# Mutating a minibinder against alanine dehydrogenase

The starting design is a 69-residue minibinder that lays a helix and a strand against bacterial alanine dehydrogenase.

Target sequence: MKIGVPKEIKDKENRVALTPAGARALVEAGHEVLVQGGAGLGSGFLDTEYLAAGARSVGVEEAWDAELVLKVKNPSNRNMAI

Starting design: RKLFEGNPKAKNQVRSIMLILAKYMRGVPLEIFVKTPEGTHRLNSPVEVAEAVLPGKEFKQFMKEVENQ

This is the structural model for those sequences.
Amino acid sequence: MKIGVPKEIKDKENRVALTPAGARALVEAGHEVLVQGGAGLGSGFLDTEYLAAGARSVGVEEAWDAELVLKVKNPSNRNMAI
Amino acid sequence: RKLFEGNPKAKNQVRSIMLILAKYMRGVPLEIFVKTPEGTHRLNSPVEVAEAVLPGKEFKQFMKEVENQ
Repeated sequence: MKIGVPKEIKDKENRVALTPAGARALVEAGHEVLVQGGAGLGSGFLDTEYLAAGARSVGVEEAWDAELVLKVKNPSNRNMAI
Repeated sequence: RKLFEGNPKAKNQVRSIMLILAKYMRGVPLEIFVKTPEGTHRLNSPVEVAEAVLPGKEFKQFMKEVENQ
């Protein structure tokens, strides 16, 4: 199944929905992982780490064109206070 | 709500994905967009997707894992 991971563009959103380790696990299970270029940079994950995991580095349109799209939900003060 | 009704292959694939995600999504609140022939569905969390595709016992195991943070 195609799984898309778009880059988060919201102010202060440095997290990414899927890490290279998660991407590797999905690829090894037989899924196609499409990570938008730069999606992991705010968390310190390079595009080359996703490529080494077996993911593809793609543009925003292709990341959103996937069958399943994983996105970070906007945090709230309640979530941060936990 | 029954995502992937009449499509057991897609349901099994999403089941595989959700079980993996439960192990790797620690501390990141996710939302999931699911594309079906009927359209694009925005789900508030992996919980909604997991509830749609996992049997009750596996869904309880999924919830235990994600609630561990």

On the binder's first helix, I17 sits among target M1, I3, L26, H31 and L68, while I20 and Y24 lean on the target helix around A25. The binder's first strand pairs with the target through backbone hydrogen bonds, from E31, F33 and K35 to target K71, V69 and E67.

All structures and outcomes here are computed predictions, and experiments might show something different. Each candidate is made from the best design so far, the reference, and its mutations carry forward only if it improves on that design.

## V14->L

Binder V14, on the first helix, rests against target M1. With leucine, the predicted interface is about as good as the reference's. L14 keeps M1 and also reaches target L68, so there seems to be room for a larger hydrophobic side chain, but little reward.

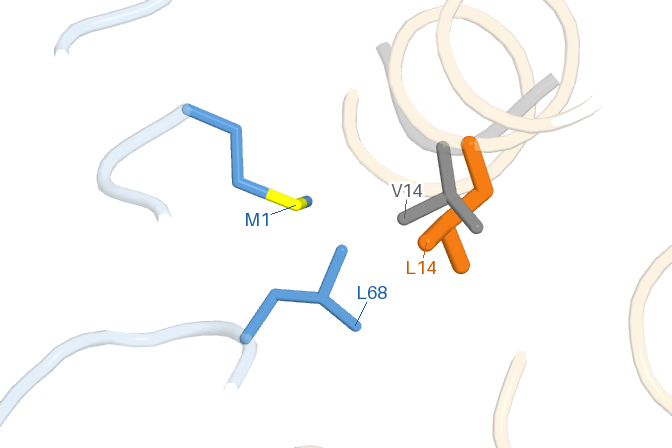
V14->L beside target M1 and L68, with the old side chain gray, the new one orange and target residues blue. Each close-up shows one of several predicted models, with close polar atoms joined by dashes; the description keeps to bonds found in a majority of the models.

## Q13->E

Next door, binder Q13 lies against target M1 and H31. The glutamate candidate comes out about level in predicted affinity. E13 touches the same pair, suggesting that a negative charge is tolerated when the shape stays similar.

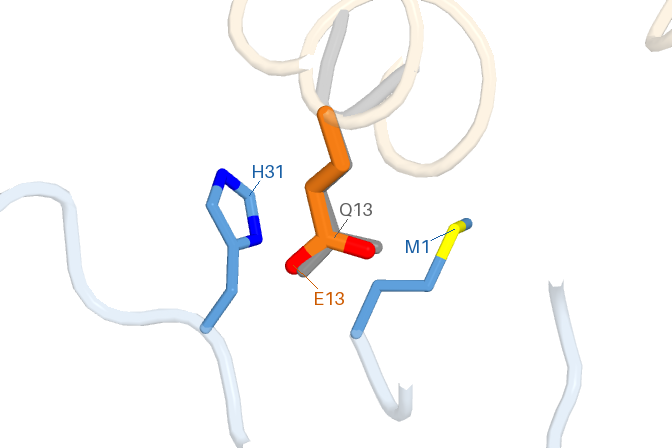
Q13->E beside target M1 and H31.

## L30->E

Binder L30, on the first strand, contacts target A17. With glutamate, the modelled binder appears to hold less tightly. E30 forms a salt bridge to target R15 and hydrogen bonds to the K71 and K73 backbones, but leaves A17. Binder V28 and P29 also lose interactions with target V72 and K73, respectively. The new polar bonds probably cannot repay the lost hydrophobic contact and disturbed loop.

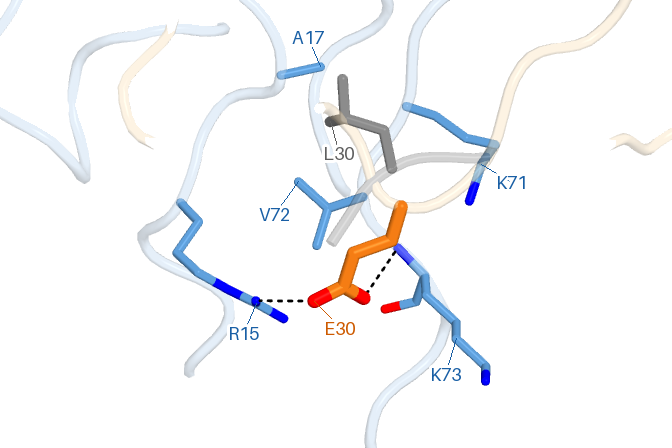
L30->E with target R15, A17, K71, V72 and K73.

## P29->E

Binder P29, in the loop before that strand, touches target K73 and shares a backbone hydrogen bond with it. After the mutation, the binder is expected to gain affinity, making this the new reference. E29 keeps both interactions, and farther away binder H41 gains hydrogen bonds to the backbone of target W64 and A66. An acid near lysine may help, although no salt bridge appears.

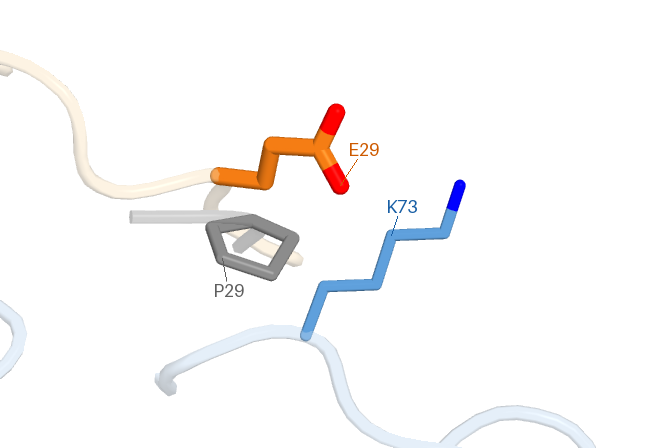
P29->E beside target K73.

## Y24->H

Binder Y24 covers A21, G22 and A25 on the target helix. With histidine introduced, predicted affinity rises, and H24 joins E29 in the reference. The smaller ring covers the same three residues, while binder V14 reaches target L68 and binder E31 bonds to the backbone of target N74. A compact, flat ring may settle more easily on this surface of small residues.

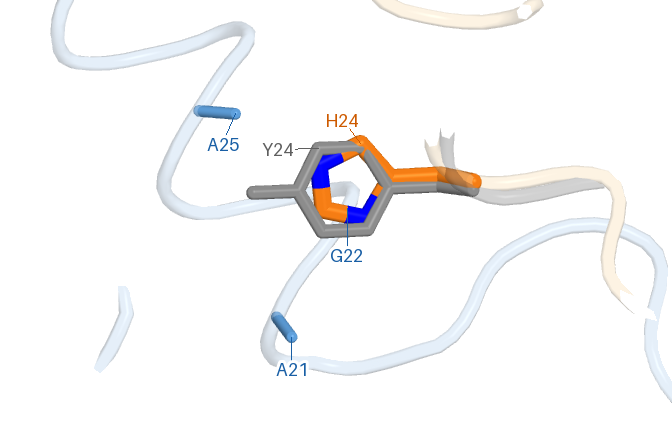
Y24->H against target A21, G22 and A25.

## V14->D

Binder V14 now touches both target M1 and L68. With aspartate, the predicted interface is far worse than the reference's. D14 only grazes M1 and loses L68. Since leucine is tolerated here, the likely cost is putting a charge into a greasy patch.

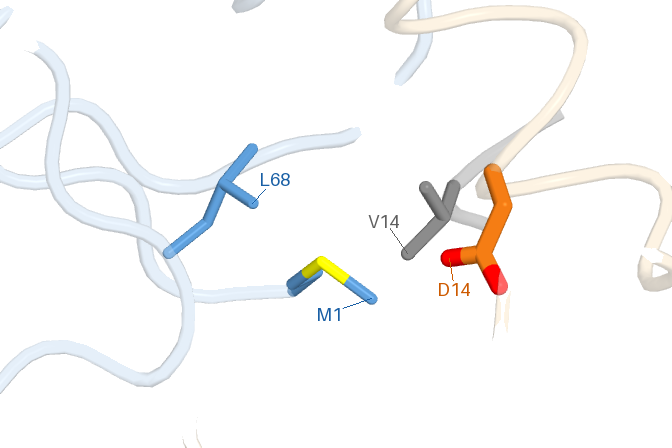
V14->D beside target M1 and L68.

## F4->L

Binder F4 sits in a loop and only brushes target L68. The leucine candidate shows a large loss in predicted affinity. L4 has no lasting contact with the target, but losing so faint a touch hardly explains the result. Perhaps the ring supports the binder's own fold.

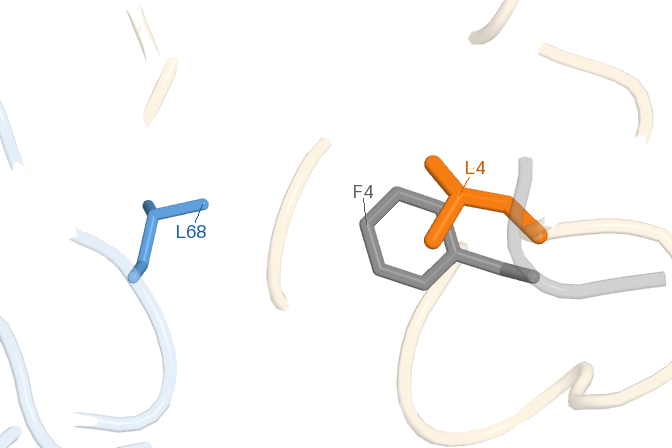
F4->L near target L68.

## H24->I

Binder H24 lies across target A21, G22 and A25. With isoleucine, the binder is predicted to hold less tightly. I24 retains only G22. Tyrosine and histidine both span the patch, so a ring probably suits it better than a branched aliphatic side chain.

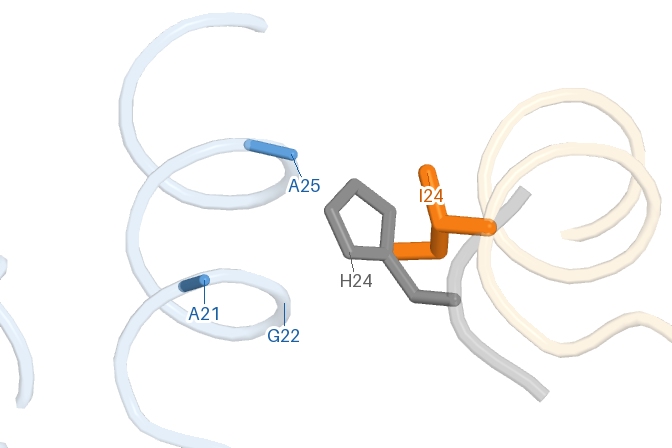
H24->I against target A21, G22 and A25.

## A10->I and V34->Y

Binder A10, on the first helix, just reaches target M1, while binder V34, on the strand, rests on target L68. After both mutations, the binder is expected to lose affinity. I10 still only grazes M1 and Y34 keeps L68, but binder V14, H24 and V28 each lose a contact. Added bulk may shift the binder's seating, though neither mutation can be blamed separately.

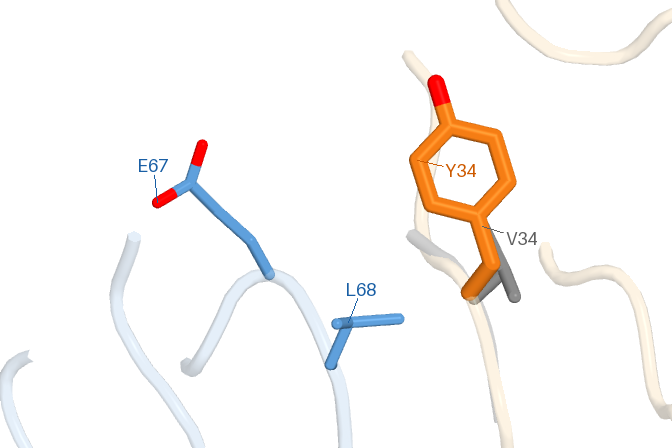
V34->Y beside target E67 and L68.

## A10->F

Here binder A10, with its glancing contact to target M1, changes alone. With phenylalanine introduced, predicted affinity falls steeply. F10 does settle against M1, but binder E31 loses its hydrogen bonds to target N74 and N77. The large ring may gain its local contact at the expense of the overall fit.

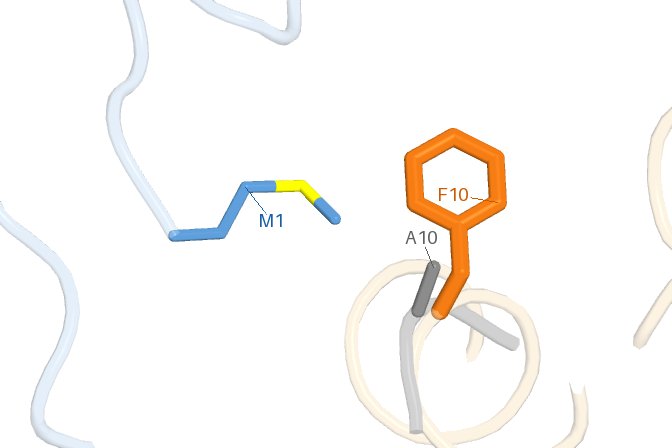
A10->F beside target M1.

## Q13->K

In this reference, binder Q13 touches target M1 alone. With lysine, the computed interface is likely worse. K13 keeps M1, so local packing offers no explanation. Given that glutamate is tolerated, positive charge may be unwelcome near the start of the target chain.

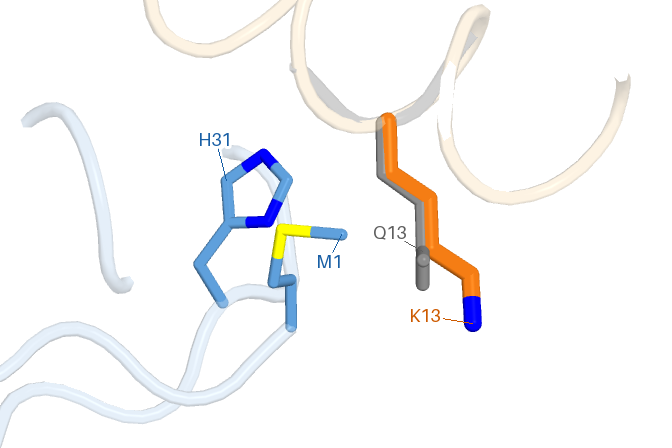
Q13->K beside target M1 and H31.

## E31->F

Binder E31 pairs with the backbone of target K71, lies against K73 and N77, and hydrogen bonds to N77 and the N74 backbone. The phenylalanine candidate suffers a large loss in predicted affinity. F31 keeps only K71 and K73, and binder F33 and L43 also lose touch with target N77. The ring cannot replace glutamate's hydrogen bonds and may push this polar stretch away.

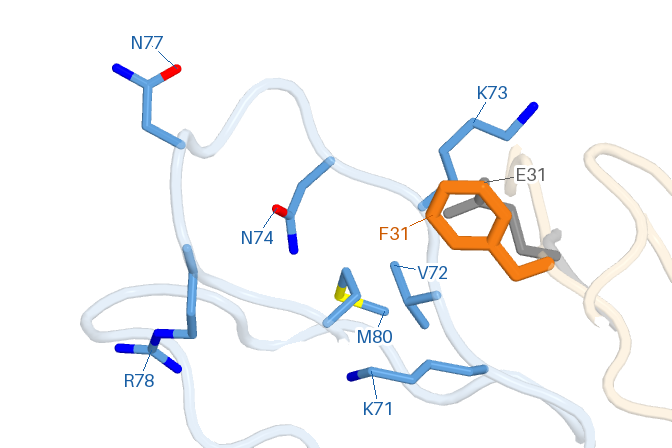
E31->F with target K71, K73, N74, N77 and their neighbors.

## L30->Y

Binder L30 still rests on target A17. With tyrosine, the modelled binder appears to hold far less tightly. Y30 leaves A17 and merely skims target K71, V72 and K73. As with glutamate, binder V28 loses target V72, suggesting that leucine's size and hydrophobicity help seat the neighboring loop.

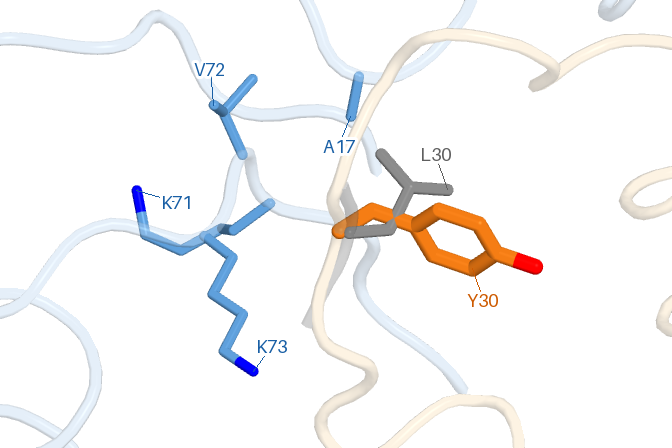
L30->Y with target A17, K71, V72 and K73.

## E31->A

This mutation trims binder E31, which reaches target N74 and N77, to a methyl group. The binder is expected to lose affinity relative to the reference. A31 keeps the backbone bond to target K71 and touches K71 and K73, but both asparagine contacts go. Lost polar interactions could explain both substitutions here, with bulk adding to phenylalanine's heavier penalty.

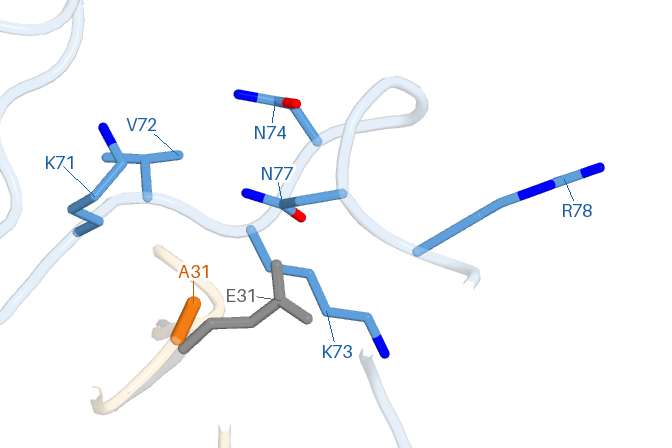
E31->A with target K71, K73, N74, N77 and their neighbors.

## H41->F

Binder H41, on the second strand, touches target W64 and hydrogen bonds to the W64 and A66 backbones. With phenylalanine introduced, predicted affinity holds roughly steady. F41 gives up those bonds, lies against target W64 and V69, and makes a backbone bond with target I82. The gains and losses seem to cancel.

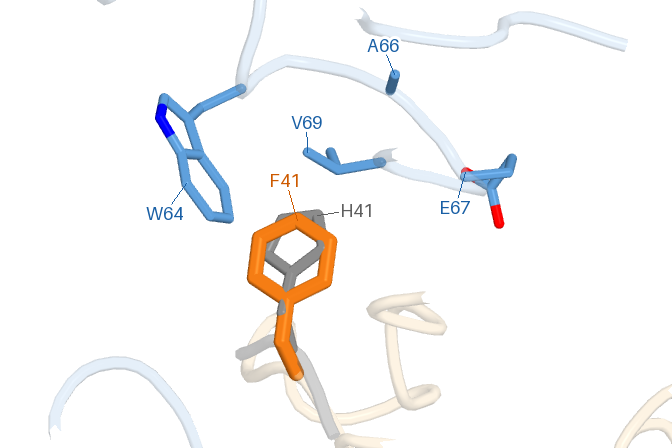
H41->F with target W64, A66, E67 and V69.

## I17->V

Binder I17 nestles among target M1, I3, L26, H31 and L68. With valine, the predicted interface is about equal to the reference's. V17 keeps everything except M1, so the shorter branched side chain apparently fills enough of this largely hydrophobic pocket.

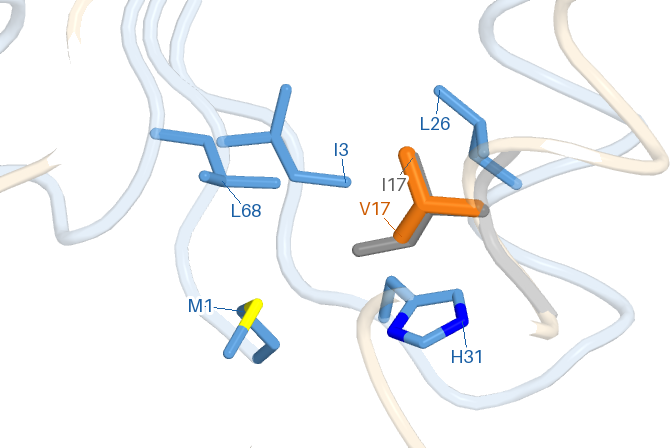
I17->V among target M1, I3, L26, H31 and L68.

## I32->L

Binder I32, in the paired strand, sits against target L70. The leucine candidate shows a large drop in predicted affinity. L32 still touches L70, but binder V14, E31 and F33 lose contacts with target L68, N74 and N77, respectively. Isoleucine branches close to the backbone and favors strands, which may keep this segment in shape.

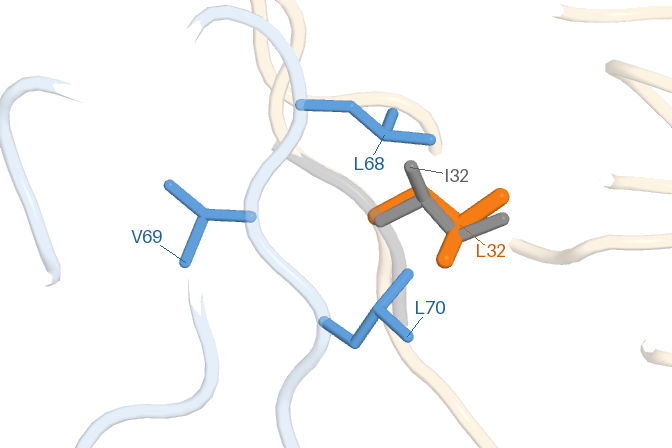
I32->L beside target L68, V69 and L70.

## E29->P and L43->F

Binder E29 touches target K73 and bonds to its backbone, while binder L43, on the second strand, lies against target N77 and R78. With proline restored and phenylalanine added, the binder is predicted to hold more tightly, and this becomes the reference. P29 keeps the K73 interactions and adds target R15, and binder M25 gains target A17 and L18. F43 makes no persistent target contact. Because glutamate beat proline earlier, the effect of position 29 may depend on its surroundings, or F43 may act through the binder's fold. The paired change cannot tell these apart.

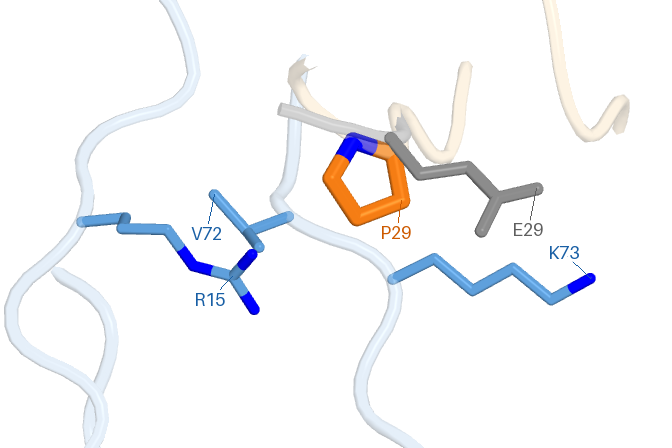
E29->P with target R15, V72 and K73.

## What this target wants from a binder

That last candidate is the best overall, with predicted binding far better than the starting design's. It differs from the start only by Y24->H and L43->F.

Final design: RKLFEGNPKAKNQVRSIMLILAKHMRGVPLEIFVKTPEGTHRFNSPVEVAEAVLPGKEFKQFMKEVENQ

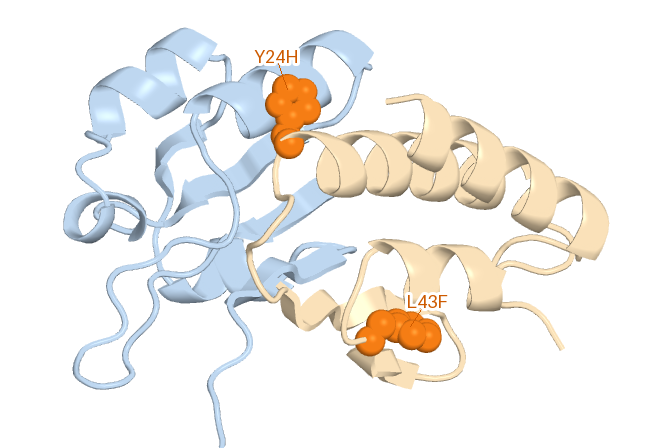
The final complex, with the target pale blue, the binder pale orange and the side chains from Y24->H and L43->F as orange spheres.

The predictions favor a hydrophobic helix face beside a strand that pairs with the target backbone. On the binder helix, positions 14, 17, 20 and 21 cover the patch around target M1, L26, L68 and L70. Valine or leucine serves at 14, and isoleucine or valine at 17. Position 24 prefers a ring over target G22 and A25, with histidine the best of those tried.

Along the binder strand, positions 31, 33 and 35 supply the backbone pairing, and the favored side chains are leucine at 30, glutamate at 31 and isoleucine at 32. The reason for glutamate remains tentative, since its bonds to target N74 and N77 are absent from the final model.

The predictions also favor keeping binder F4 and a small residue at 10, despite their scant contact with the target. They argue against aspartate at 14, lysine at 13, aromatic rings at 30 or 31, and trading the hydrophobic contact of L30 for a salt bridge.